# Designing a Nanobody Against a PemK-like Protein, Round by Round

The target is a PemK-like protein from Eubacteriales, and the binder is a nanobody. Residues are numbered sequentially along each chain.

Target sequence: MITEGEIWLVNFPFEENPNQFLPRPVIVLNVDLPQILSTKVTKHDPRATDRYDTPIQYWKEANLKYPSTARVSKTVPLKLSNFIHFIGRANFNDLLKIQEMYTEFFFKHM

Starting nanobody: DVQLVESGGGLVQAGGSLGLSCAASGTIFSKNVVGWYRQAPGKQREMVATSSTDGRLTYADSAKGRFTISRDNAKNTVYLQMNSLKPEDTAVYYCNYASVQAYDDDDQYWGQGTQVTVSS

Folding the sequences together gives this model.
């Protein structure tokens, strides 16, 4: 069972290049089956152009290989069939911050 | 350098079967998630099946019950057995090898693709 705060490698849909699927890490924000709301994780620093990019402070205990950023603006609903490999679990404080940023993002872009 | 070579594609009648294989060189196969993706003309590339290092298998809804992914770590080879083929399975099929934490293109490799054509 996939739960909030888990970090998974997933088949992440539909980047700017429509001819390419990329397996990518995500953090699960909310589970409302059949939809699993998930935020893309990147090894790049928060971008100055996106105020919703949120650093993952406790990336080591989450079993991430690099200091990482949650790209809150790249939050998508996924299905269980998109989930490839379990990576780890986000620290509670990181998860809470990412969820707060997503809530702000969501209401600003409704 | 990692090189991936797909084989087994071809023309087959609806209801038929094909087996695809993808051999990898230059990497430790057992440390990678392996998968099959496909792209039909005018469509986005979609996942068909994946096999993770911990034995987890995932299938697209369109493939469940008809397709079987398997891997042979000793031969660095991944397979896709496709049964009960339908014309909508017509596509170029690509194999993919990725780190269990693939962040970008540097953490994964794609083959050149093999054409599967299913005639009615």

Nothing here has been tested at the bench: the structures and the effects on binding are all a model's predictions.

## Round 1: V33F/D54L

We begin with two mutations in the nanobody. Val33, in CDR1, rests against the target's Ile84. Asp54, in CDR2, lies against the target's His85. One becomes a large aromatic, the other a greasy side chain without charge.

The pair is predicted to be strongly deleterious, so the starting design stays. The model no longer finds a dependable placement for either new residue. Phe is much bulkier than Val and may crowd this spot, but the two mutations can't be separated.

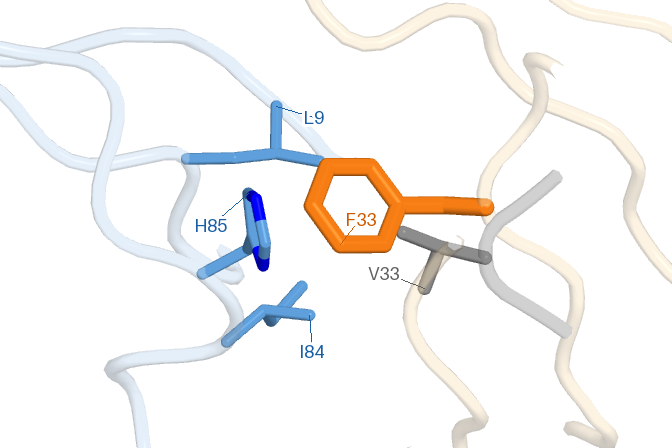
Close-up of V33F beside the target's Leu9, Ile84 and His85, with the old side chain gray, the new one orange and the target blue. Each close-up shows one of several predicted models, with close polar atoms joined by dashes; a bond that most other predictions lack is treated as absent in the text.

## Round 2: V33N/S52N/R56L/Q108V

Val33 is again the residue on target Ile84. In CDR2, Ser52 hydrogen-bonds to target His85, while Arg56 packs on target Trp8 and its side chain hydrogen-bonds to the backbone of Phe83. In CDR3, Gln108 lies on target Pro23.

Computed binding goes down sharply, and the working design is unchanged. None of the four has a trustworthy position in the model. One likely contributor is Leu56, which cannot make the hydrogen bond that Arg56 makes.

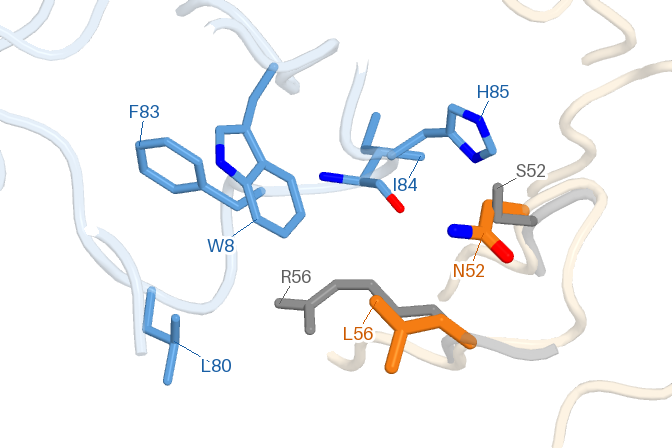
Close-up of R56L and S52N, laid onto the earlier design's pose, with target Trp8, Leu80, Phe83, Ile84 and His85.

## Round 3: Y103F/D104S/D105S

Now three neighbors in CDR3. Tyr103 packs among target Pro25, Val41, Thr42, Lys43 and Tyr66, hydrogen-bonds to Ser68, and uses its backbone to hydrogen-bond to Arg24. Asp104 forms a salt bridge with target Lys43. Asp105 only grazes target Leu22.

This trio is expected to help, and all three mutations are carried forward. Phe103 keeps the packing and adds target Leu64, though both of Tyr103's hydrogen bonds disappear. Ser104 makes only slight contact with Arg24 and Lys43, and Ser105 makes none that lasts. Perhaps the aromatic packing matters more here than the lost polar contacts, but no single mutation can take the credit.

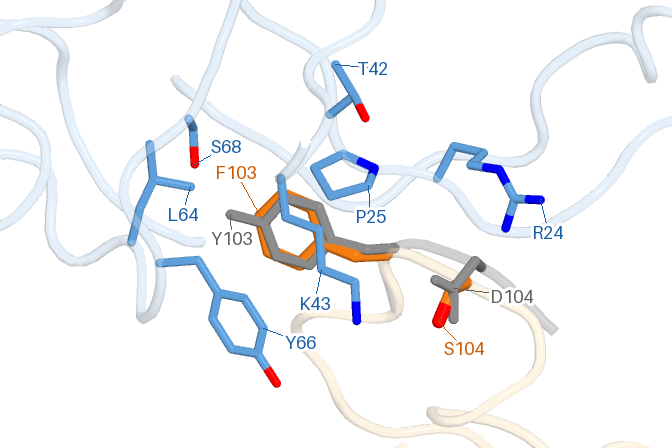
Close-up of Y103F and D104S with target Arg24, Pro25, Thr42, Lys43, Leu64, Tyr66 and Ser68.

## Round 4: D54H/F103S/S104W

In the working design, Asp54 both packs on and hydrogen-bonds to target His85. Phe103 fills the patch just described, and Ser104 sits lightly by target Arg24 and Lys43.

The calculation strongly disfavors this set, and the working design stands. The model offers no reliable arrangement for the new side chains. Ser103 is small and polar, so it probably cannot replace the broad hydrophobic surface of Phe.

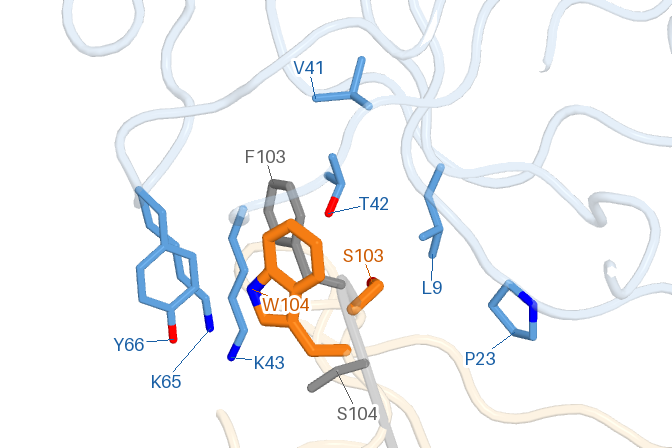
Close-up of F103S and S104W, laid onto the earlier design's pose, with target Leu9, Pro23, Val41, Thr42, Lys43, Lys65 and Tyr66.

## Round 5: S52N/V100L/F103Y

Ser52 still hydrogen-bonds to target His85, and Val100 of CDR3 packs on that same histidine. Phe103 holds its patch from Pro25 to Tyr66; here it returns to the Tyr of the starting design.

The combination is predicted to be highly deleterious and is dropped. The contacts of all three new residues are left unresolved. Tyr103 was workable in the starting design, so it may not be the whole problem, but this round can't say which mutation is.

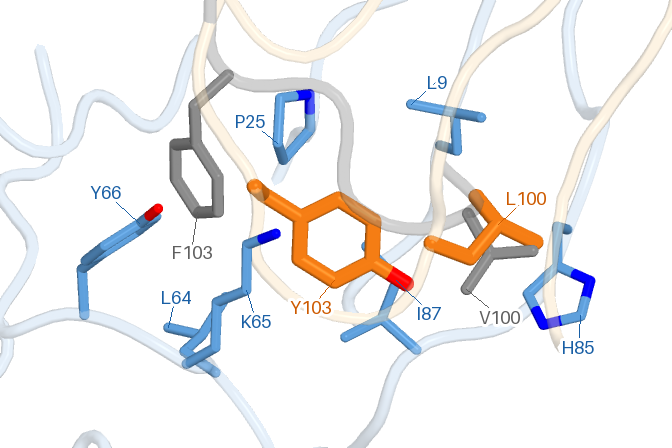
Close-up of F103Y and V100L, laid onto the earlier design's pose, with target Leu9, Pro25, Leu64, Lys65, Tyr66, His85 and Ile87.

## Round 6: T50L/S52N

Both mutations are in CDR2. Thr50 packs on target Ile84, and Ser52 is the hydrogen-bonding partner of target His85.

Computed binding falls a long way, so neither is kept. No firm contacts can be read for Leu50 or Asn52. Asn is larger than Ser, which may be awkward at position 52, yet Leu50 could equally be at fault.

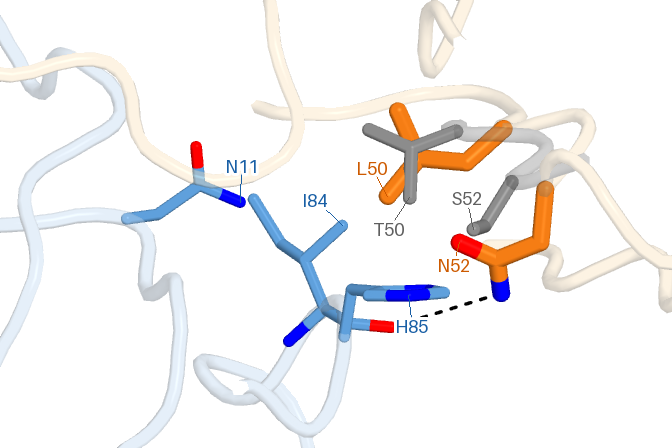
Close-up of S52N and T50L with target Asn11, Ile84 and His85.

## Round 7: R56S/N96Q/S99T/V100I

Arg56 reaches target Trp8 and the backbone of Phe83. Asn96 lightly touches target Pro23, Ser99 lightly touches Leu9 and Lys65, and Val100 packs on His85.

The set is expected to hurt badly, and the working design remains. This time the model does give a readable interface. Ile100 keeps His85 and gains a backbone hydrogen bond to target Asn63, but Ser56 and Thr99 hold nothing steadily. Elsewhere, the nanobody's Asp54 loses target His85 and Thr58 loses Ser81. Ser56 is probably too short to replace Arg.

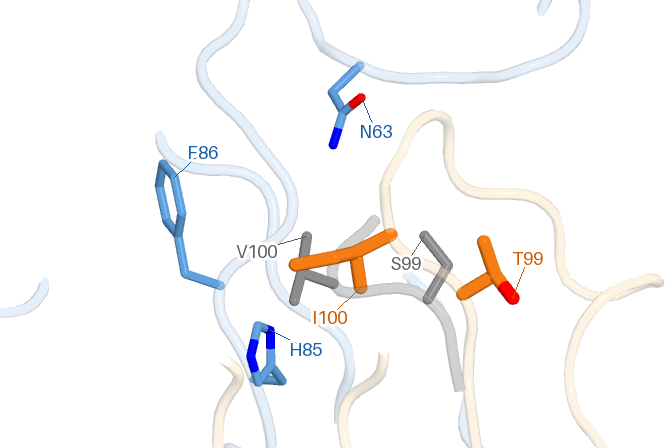
Close-up of V100I and S99T, with the old binder laid onto the new pose, and target Asn63, His85 and Phe86.

## Round 8: V33F/S52N/R56F/Q108T

Val33 now packs on target Leu9 as well as Ile84. Ser52 and Arg56 keep their roles at His85, Trp8 and the Phe83 backbone. Gln108 brushes target Pro23 and Arg24.

The prediction is strongly unfavorable, and nothing is carried forward. Again the modelled interface cannot be trusted in detail. Phe56 could offer target Trp8 an aromatic surface, but it has no polar group for the Phe83 backbone, which may be part of the cost.

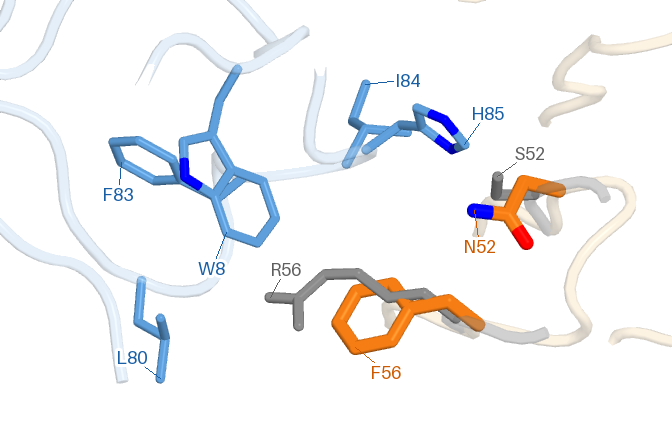
Close-up of R56F and S52N, laid onto the earlier design's pose, with target Trp8, Leu80, Phe83, Ile84 and His85.

## Round 9: S52T/F103H

Thr52 would keep a hydroxyl where Ser52 hydrogen-bonds to target His85. His103 would put a more polar ring where Phe103 packs on Pro25, Val41, Thr42, Lys43, Leu64 and Tyr66.

Computed binding drops heavily, and the working design holds. Neither replacement settles in the model. The likelier weak point is His103, whose polarity suits this largely hydrophobic packing less well than Phe does.

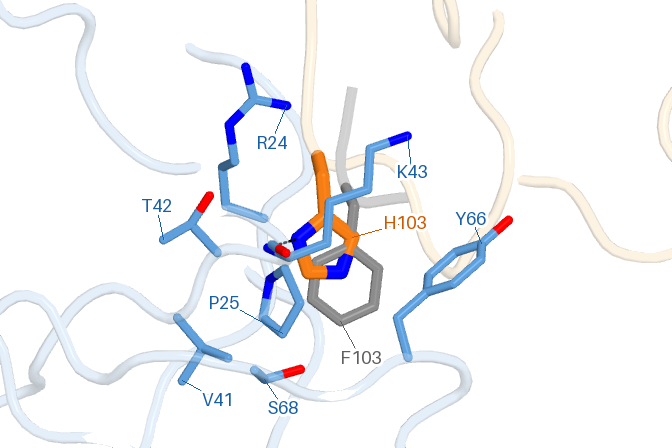
Close-up of F103H with target Arg24, Pro25, Val41, Thr42, Lys43, Tyr66 and Ser68.

## Round 10: S99D/A102G

Ser99 makes light contact with target Leu9 and Lys65. Ala102 does the same with Leu9, Pro23, Arg24 and Pro25.

This pair is predicted to be neutral, so the working design is retained. Asp99 forms a salt bridge with target Lys65, while the nanobody's Asp107 loses its own salt bridge to that lysine. Gly102 touches what Ala102 touched. Swapping one salt bridge for another plausibly leaves little net change.

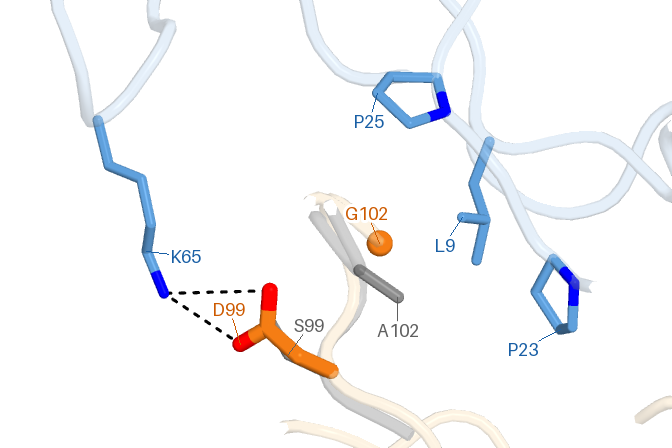
Close-up of A102G and S99D with target Leu9, Pro23, Pro25 and Lys65.

## Round 11: Q101T/S104D/D107P

Gln101 is a busy CDR3 residue: its side chain hydrogen-bonds to the backbone of target Asn63 and Lys65, and it packs on Leu64, Lys65 and Ile87. Ser104 stays close to Arg24 and Lys43. Asp107 forms a salt bridge with Lys65.

The calculation disfavors the trio by a wide margin, and it is set aside. Its new contacts are too uncertain to describe. Thr101 is shorter than Gln and may not reach the same partners, although Pro107 also removes a charge.

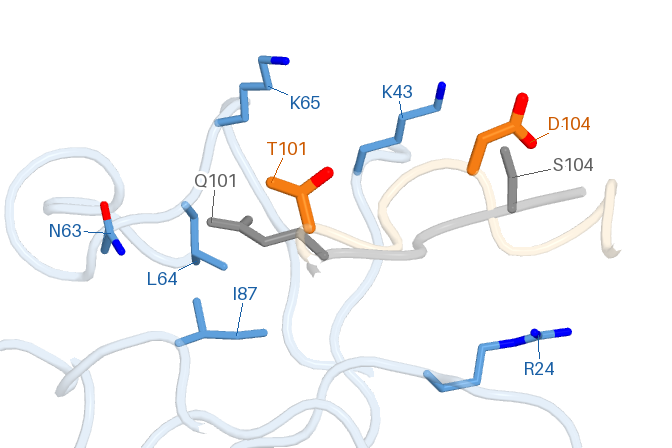
Close-up of Q101T and S104D with target Arg24, Lys43, Asn63, Leu64, Lys65 and Ile87.

## Round 12: S52T/S99M/A102W

Ser52 is at target His85, Ser99 near Leu9 and Lys65, and Ala102 near Leu9, Pro23, Arg24 and Pro25. Two small CDR3 residues become large ones.

The result is predicted to be severely deleterious, and the working design is unchanged. The model cannot place the altered residues with any assurance. Trp102 is far larger than Ala and may not fit, but the other two mutations remain suspects.

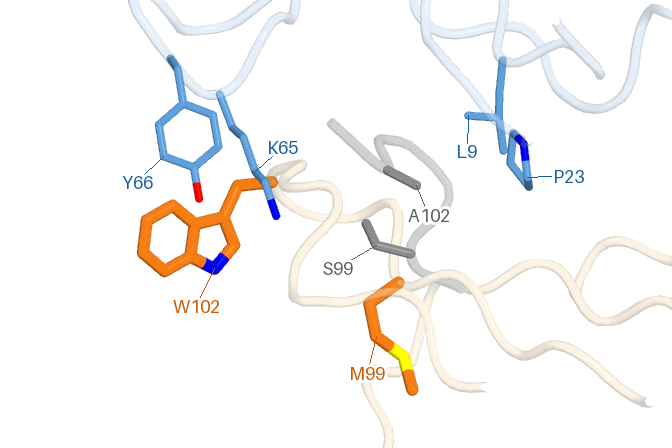
Close-up of A102W and S99M, laid onto the earlier design's pose, with target Leu9, Pro23, Lys65 and Tyr66.

## Round 13: R56E/F103L

Arg56 packs on target Trp8 and hydrogen-bonds to the Phe83 backbone; Glu reverses its charge. Phe103 occupies its patch around Pro25 and Tyr66; Leu stays hydrophobic but loses the ring.

Together they are expected to hurt a great deal, and neither is kept. No stable set of contacts emerges. Glu56 lacks Arg's hydrogen-donating group, a plausible reason, though Leu103 may share the blame.

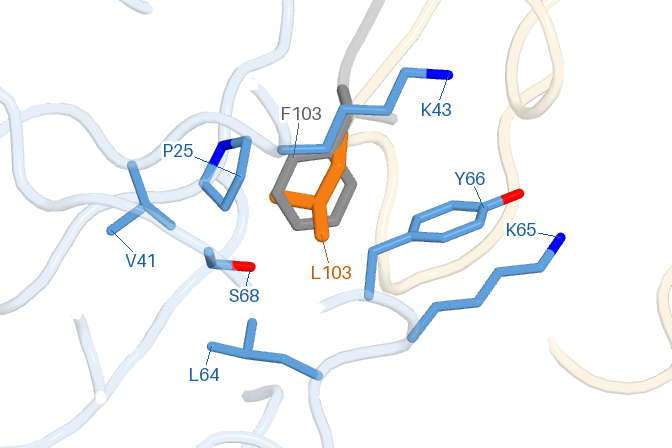
Close-up of F103L with target Pro25, Val41, Lys43, Leu64, Lys65, Tyr66 and Ser68.

## Round 14: T58N/Q101I

Thr58, at the end of CDR2, packs on target Ser81. Gln101 still combines hydrogen bonds to the Asn63 and Lys65 backbone with packing on Leu64, Lys65 and Ile87.

Computed binding goes down by a large amount, and the working design stays. Both new side chains lack a dependable pose. Ile101 can pack but cannot hydrogen-bond through its side chain, which probably counts against it.

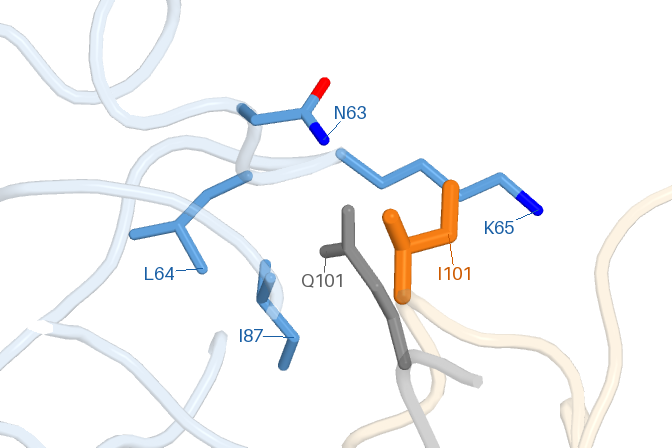
Close-up of Q101I with target Asn63, Leu64, Lys65 and Ile87.

## Round 15: S52G/R56I/F103Y

Ser52 and Arg56 hold their places at target His85, Trp8 and the Phe83 backbone. Phe103 is once more changed to Tyr within its hydrophobic patch.

The set is strongly disfavored by the calculation and goes no further. Its interface is not resolved. Gly52 and Ile56 both give up side-chain hydrogen bonds, a likely loss, but Tyr103 came along too.

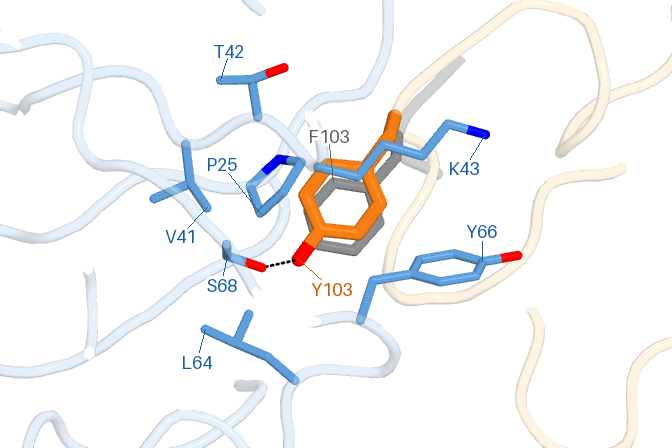
Close-up of F103Y with target Pro25, Val41, Thr42, Lys43, Leu64, Tyr66 and Ser68.

## Round 16: T50W/N96S/S99K/S105D

Thr50 packs on target Ile84. Asn96 lightly meets Pro23, and Ser99 lightly meets Leu9 and Lys65. Ser105 has no lasting contact, and here it returns to the original Asp.

This group is predicted to be beneficial, and all four mutations join the working design. Trp50 packs on both Pro23 and Ile84, and Asp105 forms a salt bridge with target Arg24. Ser96 holds nothing steady, and Lys99 just touches Leu9. The nanobody's Asp54 loses His85, and Asp107 loses Lys65. Trp's larger surface may help, but the four mutations share the credit.

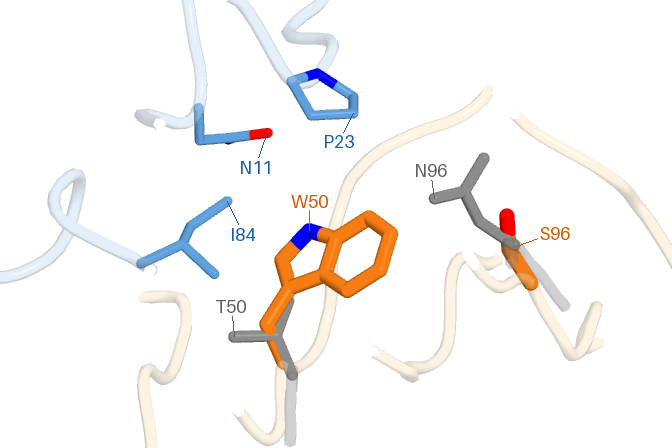
Close-up of T50W and N96S with target Asn11, Pro23 and Ile84.

## Round 17: D54N/A98V/Q101V/F103L

Asp54 now has no steady partner, and Ala98 only skims target Pro23. Gln101 and Phe103 keep their extensive contacts, from Asn63 to Ile87 and from Pro25 to Tyr66.

Computed binding falls steeply, so the working design is untouched. The model gives no sure position for any of the four. Val101 cannot make Gln101's side-chain hydrogen bonds, which likely contributes.

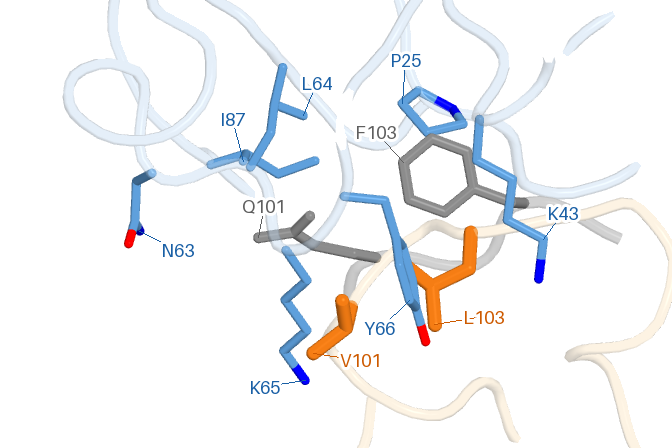
Close-up of F103L and Q101V, laid onto the earlier design's pose, with target Pro25, Lys43, Asn63, Leu64, Lys65, Tyr66 and Ile87.

## Round 18: I28D/D54Y

Ile28 of CDR1 has no steady contact with the target, and neither does Asp54 of CDR2. The first gains a charge, the second an aromatic ring.

The pair is favored by the calculation, and both mutations are carried forward. Tyr54 packs on target His85, and its side chain hydrogen-bonds to the backbone of Phe86. Asp28 still touches nothing. Nearby, Thr53 now packs on and hydrogen-bonds to His85, while Ser52 packs there but loses its hydrogen bond. Tyr can offer both a ring and a hydroxyl, which probably suits this spot, though I28D is not tested apart.

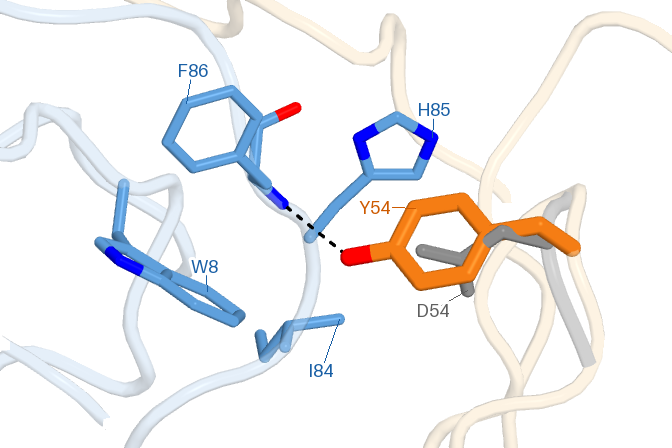
Close-up of D54Y with target Trp8, Ile84, His85 and Phe86.

## The best design and what this target wants

The design from Round 18 is the overall best, with computed binding far better than the start.

Final nanobody: DVQLVESGGGLVQAGGSLGLSCAASGTDFSKNVVGWYRQAPGKQREMVAWSSTYGRLTYADSAKGRFTISRDNAKNTVYLQMNSLKPEDTAVYYCSYAKVQAFSDDDQYWGQGTQVTVSS

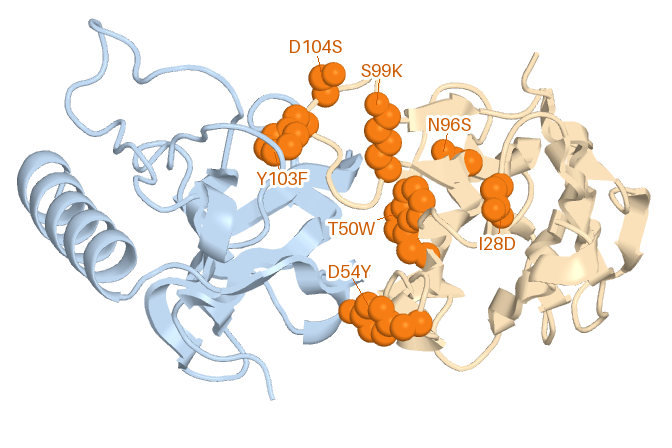
The whole final complex, with the target pale blue, the binder pale orange, and side chains that differ from the start shown as orange spheres.

The predictions favor an aromatic residue at position 103, packed among target Pro25, Val41, Thr42, Lys43 and Tyr66. Phe is in the best design and Tyr served in the starting one; every set with Ser, His or Leu there fails, as do both that restore Tyr.

They favor keeping Gln101, which pairs hydrogen bonds to the target's backbone with packing; sets with Thr, Ile or Val fare much worse. Arg56 looks similar: it serves target Trp8 and nearby backbone, and no set that replaces it succeeds.

Around target Ile84 and His85, the advice is to keep Val33 and a small Ser52, and to place aromatics at 50 and 54. Asp105 adds a charge partner for target Arg24. Avoid bulk at position 102, with less certainty, since Trp was tried only in company.

Most of these mutations traveled in groups, so treat each lesson as a strong hint and test it alone where you can.